# Antibody Fv variants against the C2 domain of Xenopus tropicalis extended synaptotagmin-3

Target sequence: MTGEVEVSVRYASLRRCLVVLINSCRNLIQCSSNGADPYVRIYLLPDRKWSGRKKTSVKRKTLNPQYNERFEFLVSQEEAKKRMLDVAVKNNRGFGSHERKELGKVLVDLSCDDLVKGFTKWF

Starting Fv, with heavy chain (HC) and light chain (LC) each numbered sequentially: VH: EVQLVQSGAEVKKPGASVKVSCKASGYTLPNDYDHWVRQAPGQGLEWIGGINPNSGKTVYRRKFQGRVTMTADTSTSTVYMELSSLRSEDTAVYYCARVSLFFGKVVWGQGTLVTVSS VL: DVQVTQSPSSLSASVGDRVTITCRSSQSLINKYDEDFLSWYLHKPGKAPQLLIYETIVRASGVPDRFSGSGSGTDFTLTISSLQPEDFATYYCMQASKSTLTFGQGTKVEIK

In silico complex, binder last:
């Protein structure tokens, strides 16, 4: 995993949801002469069903995409603290392409003491 | 965490300009705004305007439109507020404050005393 | 333009009193993410404003239990359940749910 993704997380007390911001990636692996067409896909584990899947838009021809895309998961704070975010950076490629699809993957631990305060970190 | 450090106190004559700096350390999110707020002696807190430190987009309070200019230097993580045509009424402590809408938080600088006197 | 009006402008109270300060907005403060980021600050002369409550109800780190926030949309309340000597100060509500900041005019809490 040579690239990094910047993720911000907090728990919104009034709205009773986990809020995740995918800010950007940097130094992603090159998939073609034009770099890659990355997007970020997120699950709140253990849920991997279609209805719980989130993804960013695709950024074209870049190894340093900027997203600033916000996602929400309807869970209690107590439940969120027991879970992990499965954050994967993927390369958008044509059907049948031999280009690398997976650019990196990280599990984000949500068991911090103060999820309402939240955090921002590169992974 | 984000910290904001402002430039030092200034003494100016009426009619002059003052430029106060605010240097950020820590992270900056794309929709964060750096605002300028002042408090004159015996007065409440007064919002002057704000700037997005990433894009440089500004919003000024109508009262200050035409006298205030805010700029951002992303290479140094510093924003500036310049107030022109100073009057004695502009004597105040000037604060920068970062509003992070994602976190619902405000971080304050330490304040800069600007004194306008003959 | 969003107007935010505090009530009262000042009050006199004794240590141990329950104090209630209200903040009313001319427009709903709910942002595009269905959040209202109404904050309450304590301010003493010569010091930067101290955050007490953010996101309408959340106490900032290190703020005692006697401070609580409530409300939504246009009507918000700060309550101090049992006033302490260090609580004599000016209190401000501040909205940041729009692209600007708007402060209430302040409520000065004075010793009786």

All structures and binding changes came from computational modelling of the interface, and none was measured.

## The HC CDR3 loop and neighboring contacts

The first mutant combined HC Phe103Gln with LC Tyr33Gln. In the starting parent, HC Phe103 lay against target Arg10, Gly118 and Phe119, while LC Tyr33 contacted target Arg70 and made a backbone hydrogen bond to target Arg15. Predicted association was strongly disfavored relative to the parent, which was retained. The mutant could not be placed reliably on the target. Loss of aromatic surface was a plausible cause, although the two effects could not be separated.

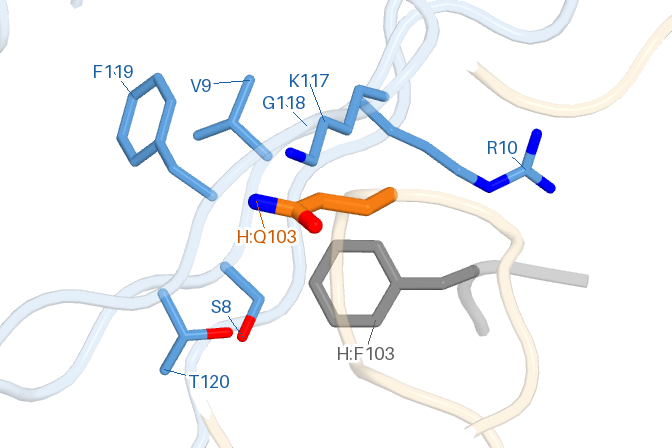
HC Phe103Gln overlaid on the parent's pose, with the old side chain gray, the new one orange, and target residues, including Arg10, Gly118 and Phe119, blue. Dashes in these pictures mark polar contacts in a single prediction; the text counts only contacts that most of the models share.

HC Lys105Arg replaced a lysine that hydrogen-bonded to the backbone of target Lys117. Computed affinity went up, and this mutant became the parent. The arginine kept the hydrogen bond and also rested against target Lys117, although a salt bridge from HC Glu1 to that residue was lost. The broader guanidinium group may have supplied enough packing to outweigh the loss.

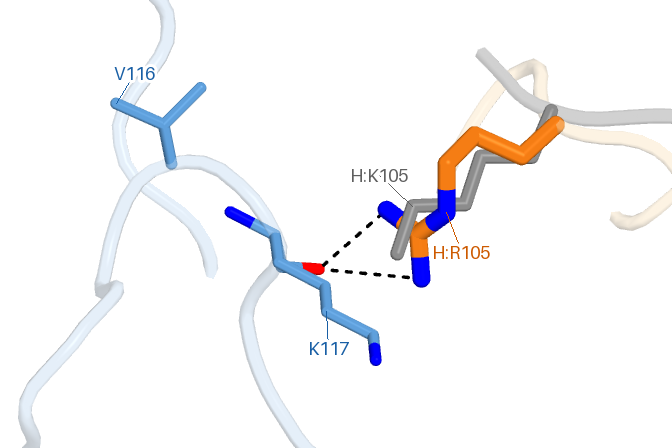
HC Lys105Arg beside target Val116 and Lys117.

LC Phe37Gln and LC Glu55Met altered two neighbors of target Arg10, which the phenylalanine grazed and the glutamate held in a salt bridge. The pair seemed to hurt modelled binding severely and was dropped. No dependable binding geometry emerged. Removing the negative charge beside the arginine was a likely reason, but loss of the ring may also have contributed.

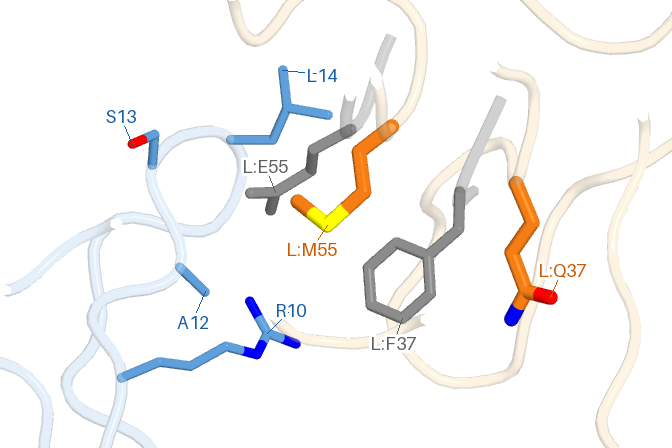
LC Phe37Gln and LC Glu55Met overlaid on the parent's pose, near target Arg10, Ala12, Ser13 and Leu14.

## Around target Arg10, Leu14 and Arg15

The next mutant paired HC Tyr33Gln with LC Asp34Gly. The tyrosine had no persistent target contact, and the aspartate only brushed target Arg15. Association was predicted to be favored over the parent, and both substitutions were carried forward. The glutamine made no lasting contact and the glycine remained marginal, so the contacts did not explain the gain.

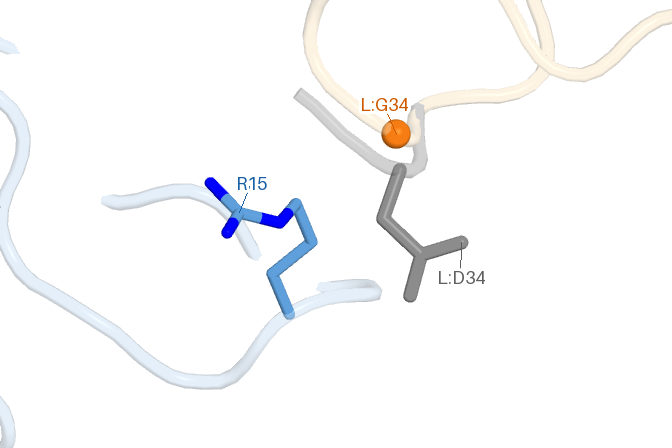
LC Asp34Gly beside target Arg15.

LC Thr56Val changed a CDR2 residue that lightly touched target Leu14. Expected affinity held steady, and the threonine was kept. Valine, which has a methyl in place of the hydroxyl, packed more fully against the leucine, but the added nonpolar contact was apparently too small to matter.

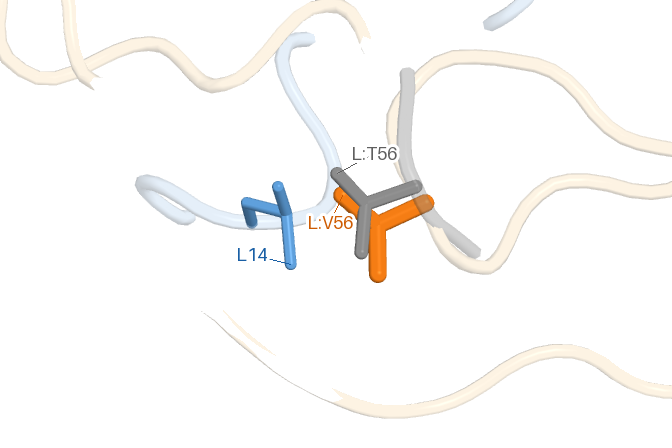
LC Thr56Val beside target Leu14.

HC Gly104Pro replaced a CDR3 glycine that had no stable contact with the target. The substitution appeared to help predicted binding and entered the parent. Proline lay against target Arg10, and further contacts formed between HC Phe103 and target Ser8 and between LC Ile57 and target Ser13. Its compact ring probably added surface while restricting the loop to a suitable shape.

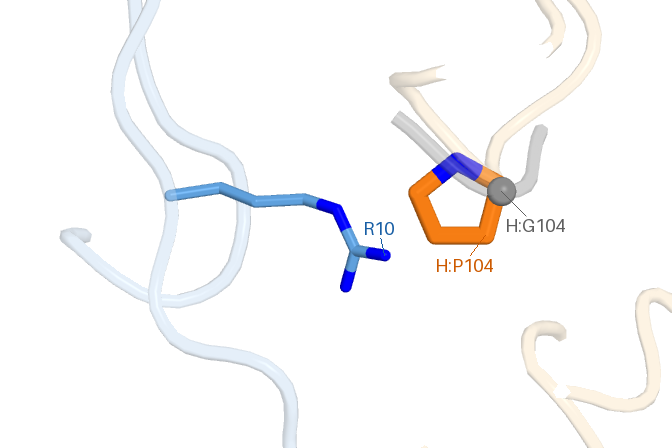
HC Gly104Pro beside target Arg10.

LC Glu35Asp shortened a CDR1 side chain that formed salt bridges with target Arg10 and Arg70 and leaned on target Arg15. Modelled association was on par with the parent, so glutamate stayed. Aspartate formed salt bridges with all of these arginines but gave up the packing. In this basic patch, negative charge seemed to serve at either side-chain length.

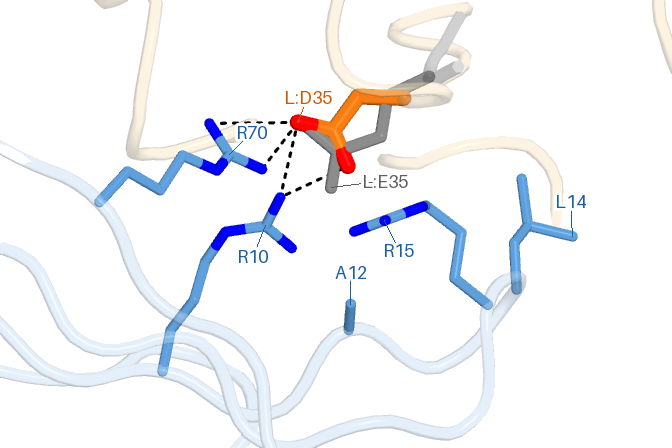
LC Glu35Asp among target Arg10, Arg15 and Arg70.

## The tip of HC CDR3

HC Phe103Asn removed the ring that by then contacted target Ser8, Arg10, Gly118 and Phe119. Predicted affinity fell sharply, and the mutant was set aside. Asparagine hydrogen-bonded to the backbone of target Lys117 but reproduced none of the packing. HC Phe102 also lost contact with target Val20, as did LC Ile57 with target Ser13. The ring therefore appeared both to cover its own patch and to help seat other residues, which a small polar amide could not do.

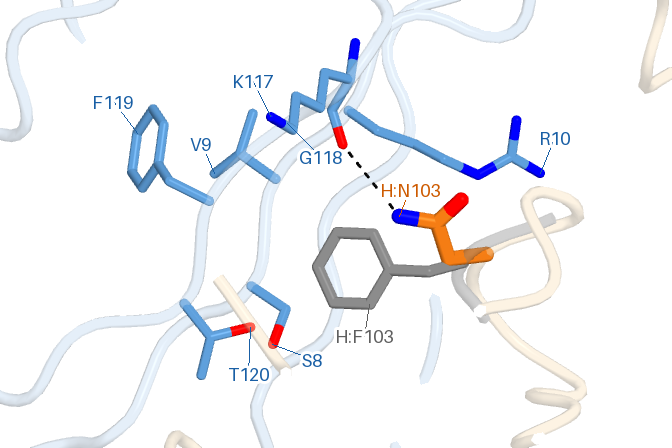
HC Phe103Asn near target Ser8, Arg10, Lys117, Gly118 and Phe119.

HC Phe103Ser and HC Pro104Ala together replaced the same ring and the proline lying on target Arg10. The combination was computed to hurt binding greatly and was not kept. The model gave no trustworthy arrangement of the complex. Loss of the phenylalanine could have sufficed, given the asparagine result, so the cost of alanine remained unknown.

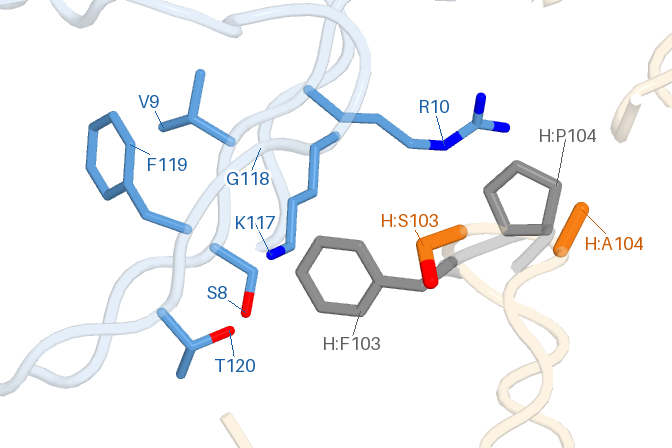
HC Phe103Ser and HC Pro104Ala near target Ser8, Arg10, Gly118 and Phe119.

## The flanking CDR1 and CDR2 loops

LC Thr56Val was tested again, now in a parent whose threonine already sat against target Leu14. Predicted association matched that of the parent, which went unchanged. Valine preserved the contact, suggesting that these similarly shaped side chains were interchangeable here.

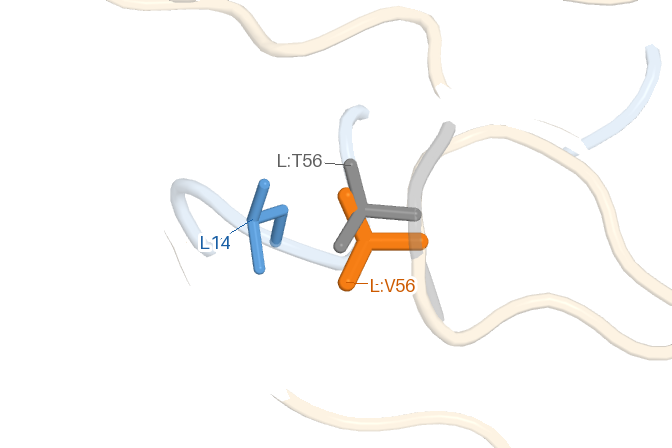
LC Thr56Val next to target Leu14.

HC Tyr27His exchanged a CDR1 ring that rested on target Thr120. Computed affinity stayed about level, and tyrosine was retained. Histidine made the same contact, and HC Leu29 gained one with target Leu21. A smaller aromatic ring seemed adequate at this position.

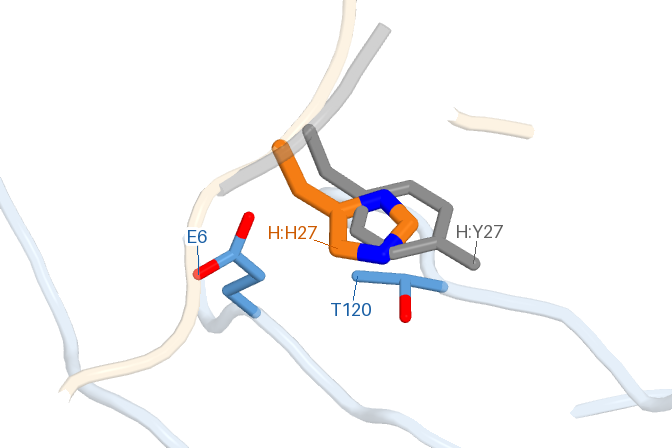
HC Tyr27His near target Glu6 and Thr120.

LC Leu29Gln was combined with LC Tyr33Asn. The leucine did not consistently touch the target, whereas the tyrosine contacted target Arg70 and made a backbone hydrogen bond to target Arg15. The pair seemed to weaken predicted binding and was discarded. Asparagine kept both interactions and glutamine added none, so the contacts offered no clear explanation. A smaller surface against the arginine or poorer internal support for the loop might have been responsible.

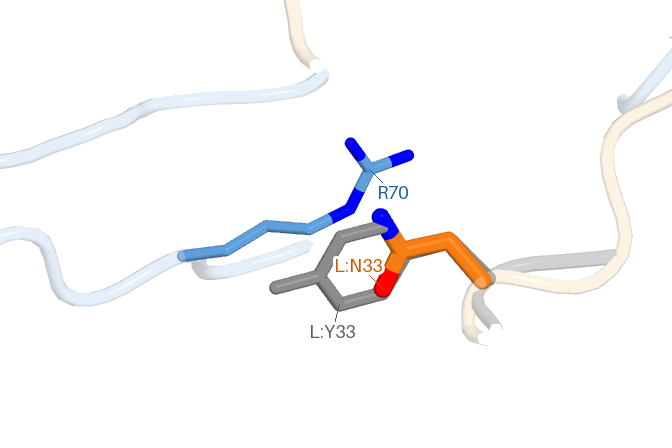
LC Tyr33Asn beside target Arg70.

## Side chains facing target Arg10

HC Pro104Ile placed a branched side chain where proline had contacted target Arg10. Modelled association was heavily disfavored, and proline remained in the parent. The binding orientation became uncertain. Since glycine had been tolerated and proline preferred, the site probably required a compact residue or a backbone conformation that isoleucine adopts poorly.

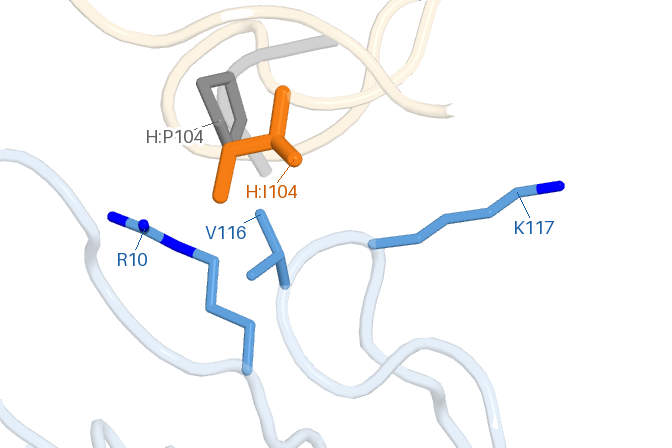
HC Pro104Ile overlaid on the parent's pose, near target Arg10, Val116 and Lys117.

HC Pro104Trp and LC Glu35Trp replaced that proline and the glutamate paired with target Arg10 and Arg70. Expected affinity dropped steeply, and neither substitution was adopted. No reliable complex was obtained. Crowding by the indole rings and loss of the salt bridges were both plausible causes, which this mutant could not distinguish.

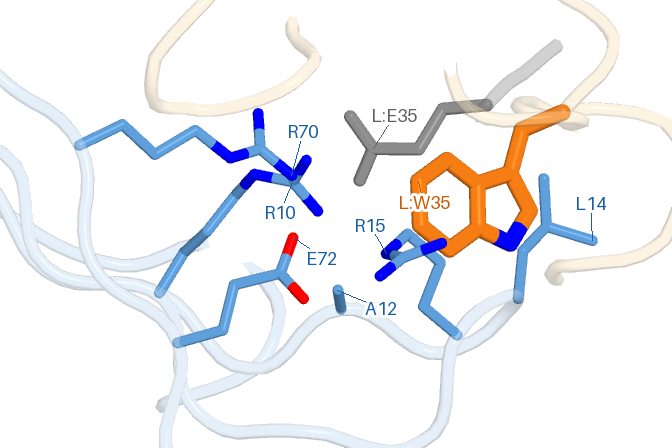
LC Glu35Trp overlaid on the parent's pose, near target Arg10, Arg15 and Arg70.

## The LC periphery

LC Tyr54Phe removed the hydroxyl from a framework residue that skimmed target Val116 and Lys117. The substitution seemed to do little to computed binding, and tyrosine stayed. Phenylalanine retained only the faint contact with target Val116, which suggested that the hydroxyl contributed little.

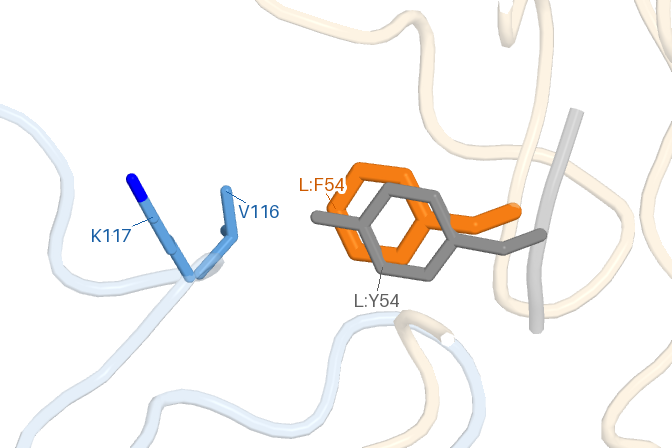
LC Tyr54Phe near target Val116 and Lys117.

LC Ala60Asp in CDR2 and LC Ala96Ser in CDR3 replaced alanines that had no sustained contact with the target. Predicted association was favored over the parent, and both substitutions were kept. Neither new residue engaged the target steadily, leaving the gain unexplained by contacts. Long-range attraction between the aspartate and the basic site was possible, as was an effect on loop shape, but neither substitution was tested alone.

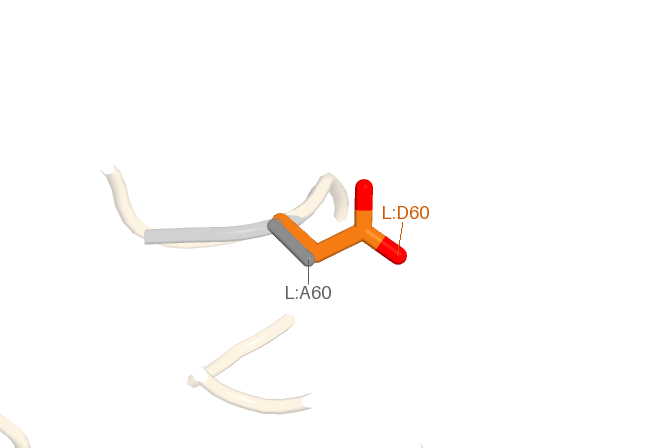
LC Ala60Asp, with no target residue close enough to be drawn.

## The assembled interface

The best design carried HC Tyr33Gln, Gly104Pro and Lys105Arg together with LC Asp34Gly, Ala60Asp and Ala96Ser. It was predicted to bind far better than the starting Fv, and its interface was modelled with confidence.

Its sequence was: VH: EVQLVQSGAEVKKPGASVKVSCKASGYTLPNDQDHWVRQAPGQGLEWIGGINPNSGKTVYRRKFQGRVTMTADTSTSTVYMELSSLRSEDTAVYYCARVSLFFPRVVWGQGTLVTVSS VL: DVQVTQSPSSLSASVGDRVTITCRSSQSLINKYGEDFLSWYLHKPGKAPQLLIYETIVRDSGVPDRFSGSGSGTDFTLTISSLQPEDFATYYCMQSSKSTLTFGQGTKVEIK

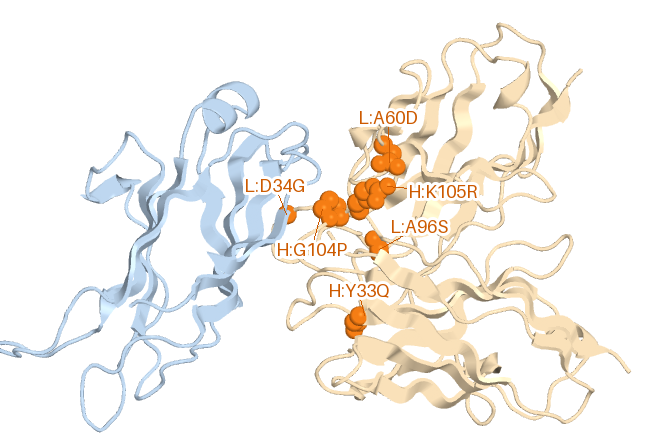
The whole final complex, with the target pale blue, the binder pale orange, and side chains that differ from the start shown as orange spheres.

The predictions favored an aromatic HC CDR3 lying across the target's strands. HC Phe102, which was never varied, covered target Ser8 to Arg10 and Val19 to Leu21 and made a backbone hydrogen bond to target Arg10. HC Phe103 extended this surface to target Gly118 and Phe119, and proline was the best residue tried at HC 104. Arginine was preferred to lysine at HC 105, probably for its packing against target Lys117, although the final model placed their like charges close together and no longer showed the hydrogen bond.

Around this core, the models favored acidic side chains facing the target's arginines: glutamate or aspartate at LC 35 for target Arg10 and Arg70, and LC Glu55 for target Arg10 and the backbone of target Ser13 and Leu14. LC Tyr33 lay against target Arg70, while LC Thr56, Ile57 and Val58 covered the target loops bearing Leu14 and Val116. Conservative substitutions at HC 27, LC 54 and LC 56 made little predicted difference.

The predictions argued most directly against a small polar residue at HC 103 and a bulky, branched one at HC 104. They also disfavored removing the charge at LC 35 or LC 55 or the ring at LC 33, although that evidence came only from double mutants.